# Editing a helical minibinder against a DUF86 domain-containing protein

The starting design was an 88-residue minibinder that laid two helices against a mostly helical face of its target, a DUF86 domain-containing protein from Pseudomonadota.

Target sequence: MKELRTEDYLEHIVDSSGDILSFTNGFTLEAFKADLRTQKAVVMSIIEIGEAATKIAASDPDFVAQNDGLPWSQMRGMRNRIAHGYFDIDLDIVWQTVVSAIPALNQQAEDLLNELREGSEPGPSPN

Starting design: GKSPEEEKEELLEALRSLERRLEEGIKSLEDEIEEFEEKDESLEREGDEEAERVRRVVRQTIEEERSSKRALEEELKSVRRKIERVER

The two are predicted to dock like this:
């Protein structure tokens, strides 16, 4: 299998953060704490985001250096905080991550992905 | 109803599963740190201004990964102490 490119990992970040927003749409913290399936899906998506960010940093550190507007450290930190969970993952921390970090991350990653794709297309300039 | 012995075995299985996950995470962080350290050394040999900018990102990443590894190591110690108490 060929290794994934930076664009592919960035797309994974957009998709996984978007999934979190979709999974938790309309939820309160109380509803989130009562919904085990959603909890597991959100946790997995956070881990996927951090893994993708690590893969980009390992294979393409120039890209990370050129795009320091993305919260690379936050993505890895979110994953690493979840990895501390044993029996009782701190659902307040997970929920805080969802409401305070994921919306901005999703927007920033999507903007960067769009810029990356636009920069690779040979198209005419709008007049 | 579950017997006390069945509850103990389920707890031990969960703790051992978590122990393995933490060990795997630590190993993954160790491998990542080593890879970033090799990249930092390569960039040091290049020596130009752009290489130095990338080195700052790589060094920051190494520091963050080391901090995360220390946190996982502390959790691993805690999990192992719990296993010991349950096994007594």
């Amino acid at each position: 299998m060929k290794e994934l490119r930076t664009e592919d990992y960035l797309e994974h970040i957009v998709d996984s953060s978007g999934d979190i927003l979709s999974f938790t749409n309309g939820f309160t913290l109380e509803a989130f704490k009562a919904d085990l399936r959603t909890q597991k899906a959100v946790v997995m998506s956070i881990i996927e985001i951090g893994e993708a960010a690590t893969k980009i940093a390992a294979s393409d550190p120039d890209f990370v250096a050129q795009n320091d507007g993305l919260p690379w450290s936050q993505m890895r930190g979110m994953r690493n905080r979840i990895a501390h969970g044993y029996f009782d993952i701190d659902l307040d921390i997970v929920w805080q991550t969802v409401v305070s970090a994921i919306p901005a991350l999703n927007q920033q990653a999507e903007d960067l992905l769009n810029e990356l794709r636009e920069g690779s297309e040979p198209g005419p300039s709008p007049n | 109803g579950k017997s006390p012995e069945e509850e103990k075995e389920e707890l031990l299985e969960a703790l051992r599963s978590l122990e393995r996950r933490l060990e795997e995470g630590i190993k993954s962080l160790e491998d990542e740190i080593e890879e970033f350290e090799e990249k930092d050394e390569s960039l040091e040999r290049e020596g130009d201004e752009e290489a130095e900018r990338v080195r700052r990102v790589v060094r920051q990443t190494i520091e963050e990964e080391r901090s995360s590894k220390r946190a996982l190591e502390e959790e691993l110690k805690s999990v192992r102490r719990k296993i010991e108490r349950v096994e007594r």

On the binder's first helix, Leu15 and Leu18 met target Phe87 and Tyr86, respectively, and Phe36 covered target Ala57 and Ala58. On the second, Val54, Val57 and Val58 lay along the target stretch from Pro61 to Ala65, Glu64 paired with target Arg76, and Leu72 reached target Ala83 and His84.

All structures and binding effects described here were computed by a prediction model, not measured in a laboratory.

## Phe36Tyr + Ala71Leu

Phe36Tyr + Ala71Leu ranked lower than the starting design. Binder Phe36 had rested on target Ala57 and Ala58, and binder Ala71 on target His84. Either larger side chain may have crowded its site, but the candidate could not be placed reliably.

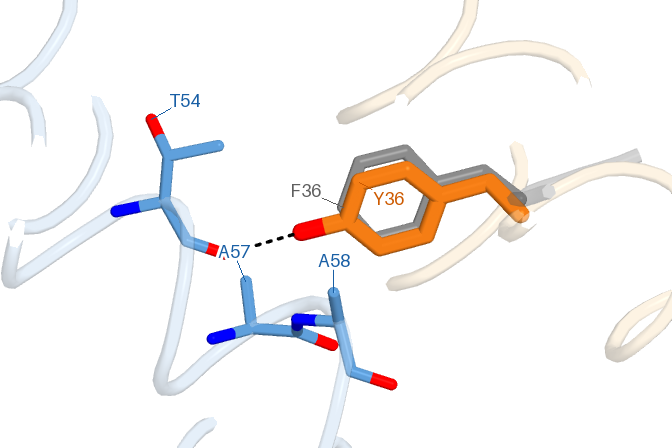
Phe36Tyr, with the old side chain in gray, the new one in orange, and target Thr54, Ala57 and Ala58 in blue. Each close-up shows one of several predicted models, with close polar atoms joined by dashes; the description keeps to bonds found in a majority of the models.

## Leu18Ile + Ser68Asn

Leu18Ile + Ser68Asn underperformed the starting design in silico. Earlier branching at binder position 18 could have disturbed packing on target Tyr86, and asparagine might not reproduce the serine's hydrogen bond to target Asn80. The modelled complex was too uncertain to tell.

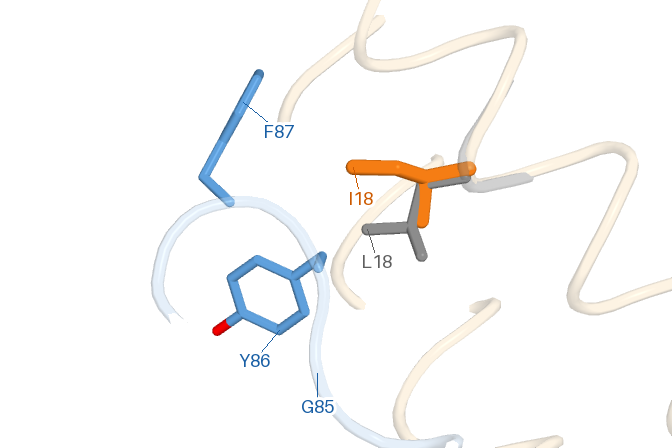
Leu18Ile, laid onto the earlier design's pose, near target Tyr86 and Phe87.

## Leu18Ala + Glu50Lys

Leu18Ala + Glu50Lys came out ahead in the prediction and became the best design so far. In the first helix, Ala18 contacted target Phe87, whereas leucine had met Tyr86. In the second, Glu50 had only grazed target Gln66, but Lys50 formed a salt bridge with target Asp62. Charge pairing plausibly helped, although neither edit was tested alone.

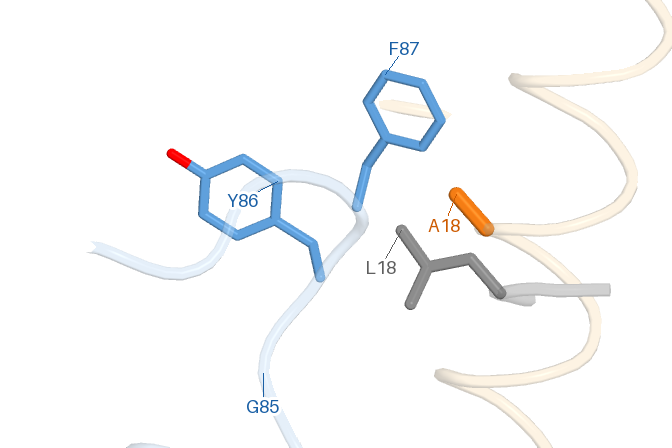
Leu18Ala beside target Tyr86 and Phe87.

## Val54Phe + Glu65Leu

Val54Phe + Glu65Leu ranked far lower than the best design so far. No dependable binding geometry emerged. A phenyl ring may have been too large where binder Val54 met target Pro61 and Asp62, and leucine could not replace the hydrogen bond from binder Glu65 to target Asn80.

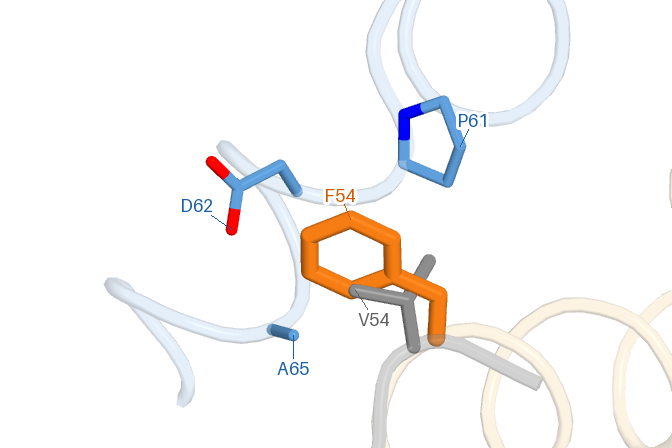
Val54Phe near target Pro61, Asp62 and Ala65.

## Val57Glu + Glu65Leu

Val57Glu + Glu65Leu was predicted to impair binding severely. The pair put a charge where binder Val57 had lain against nonpolar target Val64 and Ala65, and again removed the hydrogen bond to target Asn80. Either could have been costly; the binder's placement was unresolved.

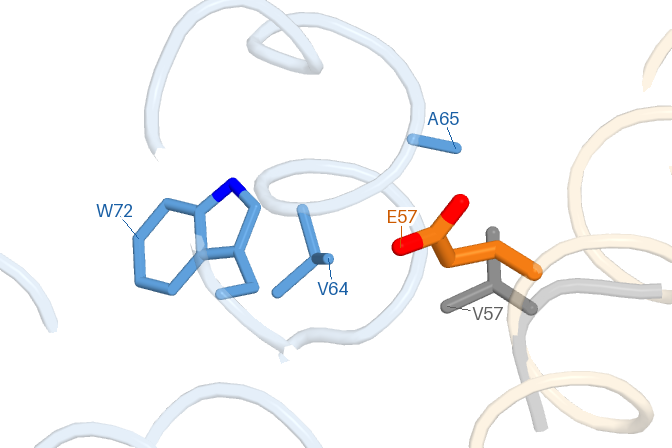
Val57Glu with target Val64, Ala65 and Trp72.

## Ser28Gln + Phe36Ala

With Ser28Gln + Phe36Ala, the candidate came out far behind in the prediction. It found no convincing position on the target. Binder Ser28 had only brushed target His84, whereas Phe36 had covered target Thr54, Ala57 and Ala58, so losing the ring seemed the likelier cause.

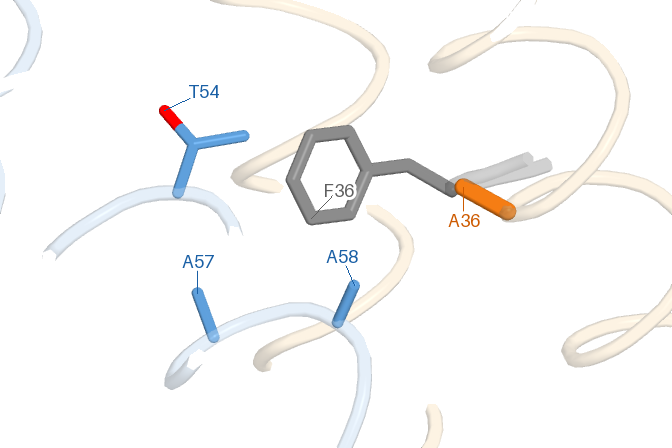
Phe36Ala opposite target Thr54, Ala57 and Ala58.

## Gly25Ser + Val54Ala

Gly25Ser + Val54Ala outperformed the best design so far by a wide margin in silico, and both edits were kept. Binder Ala54 still touched target Pro61 and Asp62, and Val57 now reached Pro61 too. Binder Lys50 traded its salt bridge for simple packing on Asp62, while Glu32 and Glu35 stopped packing against target Thr54 and Ala58.

The smaller alanine may have let the second helix settle more snugly. Ser25 only skimmed target Ala83, but replacing a flexible glycine could have steadied the first helix. The two contributions could not be separated.

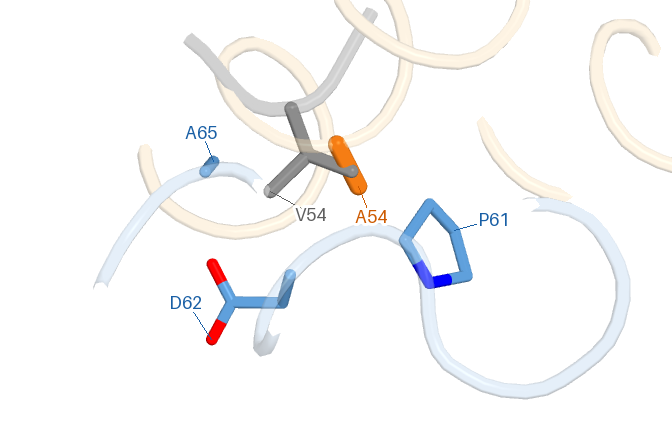
Val54Ala beside target Pro61, Asp62 and Ala65.

## Glu35His + Leu72Met

Glu35His + Leu72Met ranked about level with the best design so far and was not kept. Binder position 35 remained marginal to target Ala58, and Met72 leaned on target His84 as leucine had, suggesting that either nonpolar chain could serve. Binder Glu64 gained packing against target Ser73, with no evident benefit.

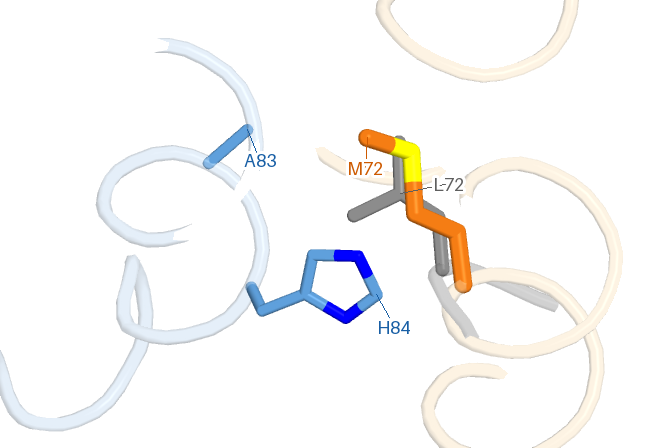
Leu72Met near target Ala83 and His84.

## Leu22Ile + Val57Glu

Leu22Ile + Val57Glu underperformed heavily in silico. Binder Val57 had spanned target Pro61, Val64 and Ala65, but glutamate retained only Val64, probably because a carboxylate suits this nonpolar patch poorly. Binder Ile22 made glancing contact with target Ala83, and Arg21 picked up target Tyr86, without making up the difference.

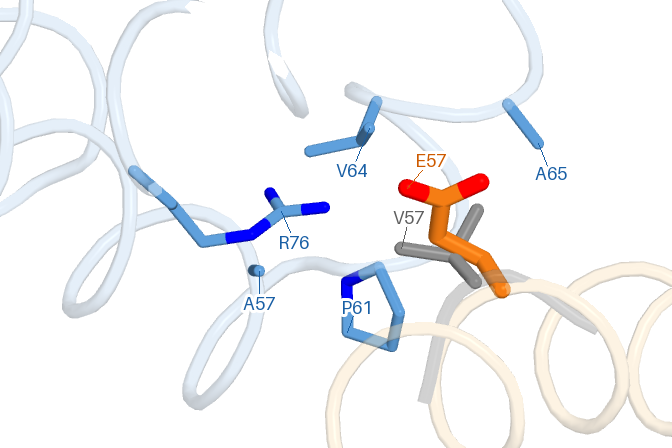
Val57Glu among target Pro61, Val64 and Ala65.

## Ser25Tyr + Glu64His

The prediction put Ser25Tyr + Glu64His far behind. Binder Glu64 had hydrogen-bonded to target Ser73 and formed a salt bridge with Arg76, a charge pairing histidine cannot supply. Tyrosine also added considerable bulk near target Ala83. Without a trustworthy complex, both explanations remained open.

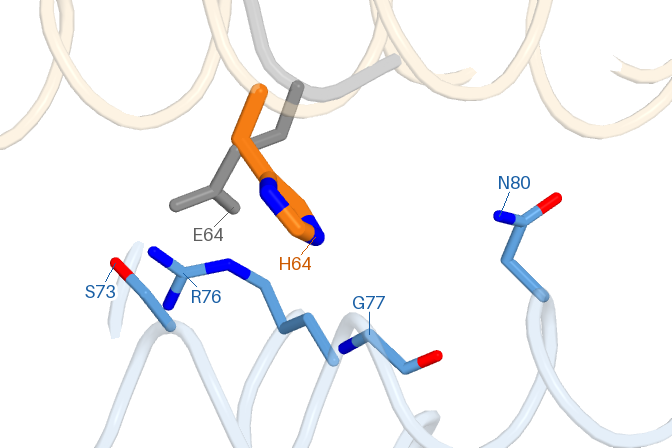
Glu64His near target Ser73, Arg76 and Asn80.

## Phe36Tyr + Leu43Val

Phe36Tyr + Leu43Val ranked much lower. Binder Tyr36 kept the ring's contacts and added a hydrogen bond to the backbone of target Thr54, while Val43 lost leucine's faint touch on target Pro61. New contacts appeared elsewhere, including a hydrogen bond from binder Ser28 to target Arg79. However, target Asp62 lost both its packing with binder Lys50 and its salt bridge with Arg53, which may have outweighed those gains.

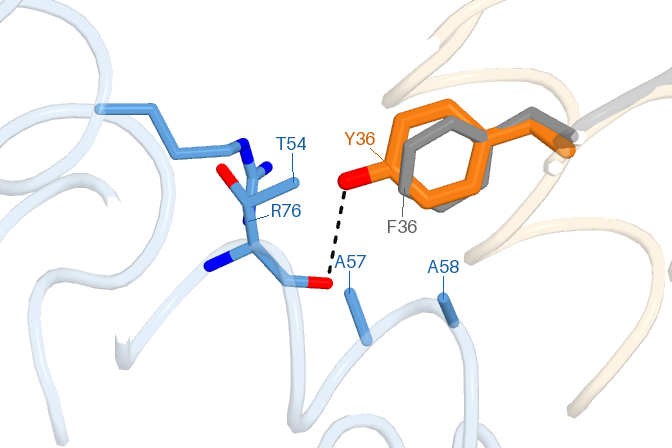
Phe36Tyr with target Thr54, Ala57, Ala58 and Arg76.

## Ala14Arg + Arg53Val

Ala14Arg + Arg53Val was predicted to impair binding greatly. Binder position 53 gave up its salt bridge with target Asp62 for a slight touch on Ala65, and Arg14 scarcely reached target Phe87. The missing charge pair was the likelier explanation.

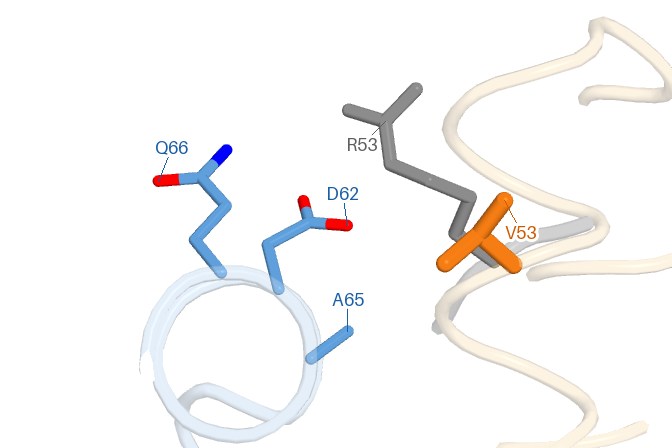
Arg53Val near target Asp62, Ala65 and Gln66.

## Glu35His + Ala54Phe

Glu35His + Ala54Phe fell far behind in the prediction. Its docking was uncertain. Because His35 had appeared in a neutral candidate, suspicion fell on Phe54, which again put a large ring where a small binder residue had fitted against target Pro61 and Asp62.

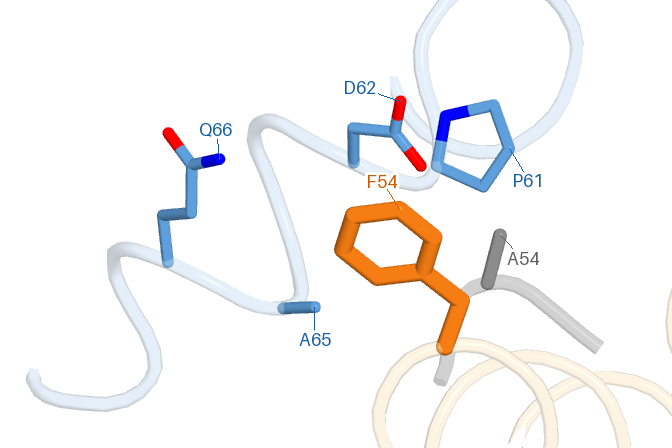
Ala54Phe facing target Pro61, Asp62 and Ala65.

## Lys50Glu + Arg53Gln

Lys50Glu + Arg53Gln underperformed in silico. Binder Glu50 still touched target Asp62 but brought a like charge close to it, and Gln53 lost the salt bridge, only grazing target Ala65. Both changes were consistent with Asp62 favoring positive neighbors.

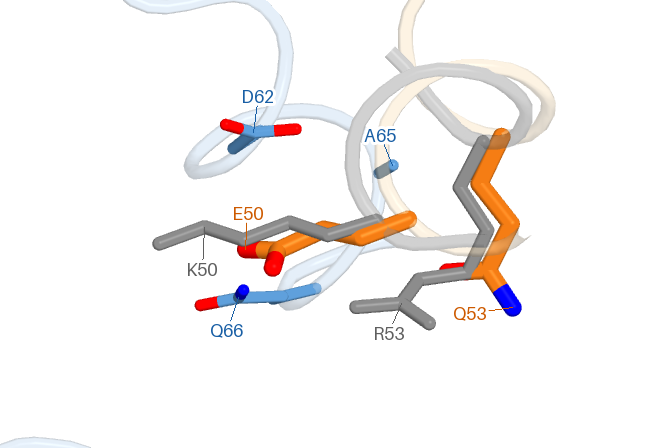
Lys50Glu + Arg53Gln around target Asp62, Ala65 and Gln66.

## Glu24Ser + Thr61Val

Glu24Ser + Thr61Val ranked higher and was carried forward. Binder position 24 had no consistent target contact before or after. Thr61 had hydrogen-bonded to target Arg76 in the starting design but by now only rested against it, as did Val61. Swapping a hydroxyl for a methyl may have suited the arginine's aliphatic stem, though the unchanged contacts did not explain the gain.

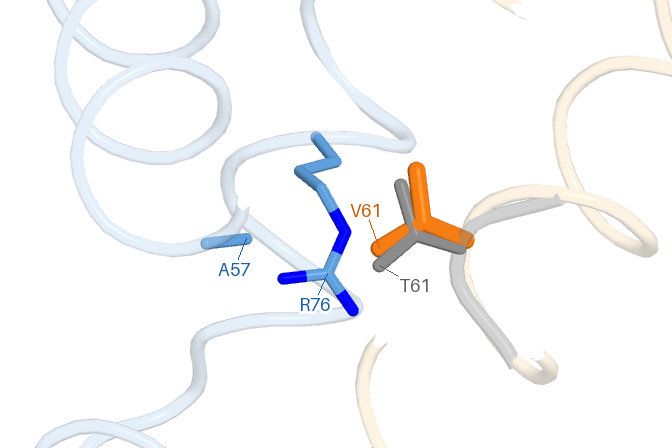
Thr61Val beside target Ala57 and Arg76.

## Glu32Ala + Leu72Met

Glu32Ala + Leu72Met came out behind the best design so far in the prediction. Binder Glu32 had by then formed a salt bridge with target Arg79, and alanine made no lasting contact. Met72 preserved the contact with target His84 and had been tolerated earlier, which pointed to the lost salt bridge.

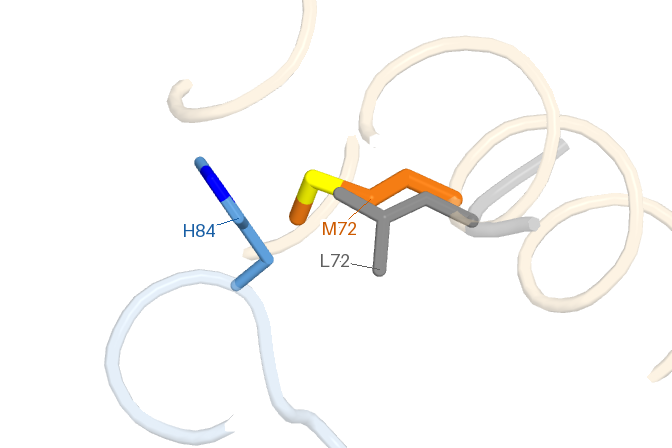
Leu72Met against target His84.

## Val57Arg + Glu64Gln

Val57Arg + Glu64Gln ranked far lower. No reliable arrangement was found. Arginine brought length and charge to the nonpolar patch of target Pro61, Val64 and Ala65, while glutamine removed the charge that had paired with target Arg76. Either could have been responsible.

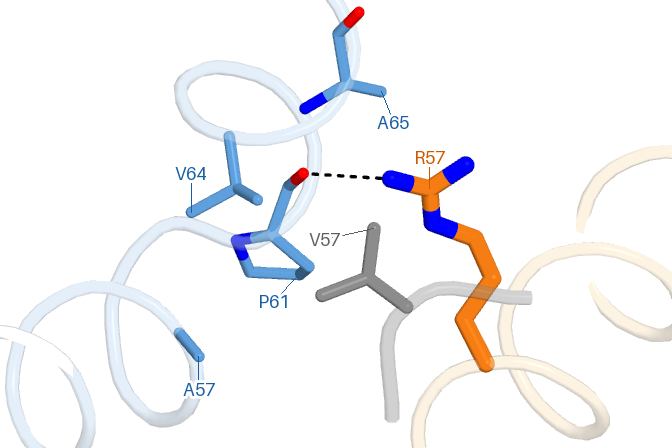
Val57Arg near target Pro61, Val64 and Ala65.

## The final design

The best design overall carried Leu18Ala + Glu24Ser + Gly25Ser + Glu50Lys + Val54Ala + Thr61Val. It ranked far higher than the starting design, and its interface was predicted with confidence.

Final design: GKSPEEEKEELLEALRSAERRLESSIKSLEDEIEEFEEKDESLEREGDEKAERARRVVRQVIEEERSSKRALEEELKSVRRKIERVER

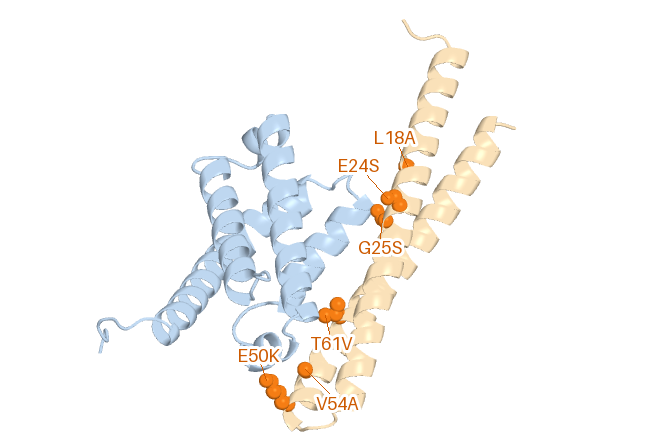
The final complex, with the target in pale blue, the binder in pale orange, and side chains that differ from the start as orange spheres.

## What the predictions favor for this target

Because the edits came in pairs, preferences at single positions are inferences. The predictions favored a closely fitted nonpolar center: binder Phe36 over target Thr54, Ala57 and Ala58, a small alanine at binder position 54 against target Pro61 and Asp62, and Val57 across target Pro61, Val64 and Ala65. Binder Val58 and Val61 extended this surface onto target Pro61 and Arg76, respectively.

Around that center, they favored complementary charges: binder Lys50 and Arg53 by target Asp62, Glu64 by target Arg76 and Ser73, and Glu32 by target Arg79. Farther along, binder Ala18 and Arg21 met the target's loop residue Phe87, and either leucine or methionine at binder position 72 could cover target His84.

The changes to avoid, as modelled, were a bulky ring at binder position 54, either charge at 57, tyrosine or alanine at 36, an acid beside target Asp62, and removal of the salt-bridging side chains at 32, 53 and 64. Leucine at 65 was also suspect, though it appeared only alongside other doubtful edits.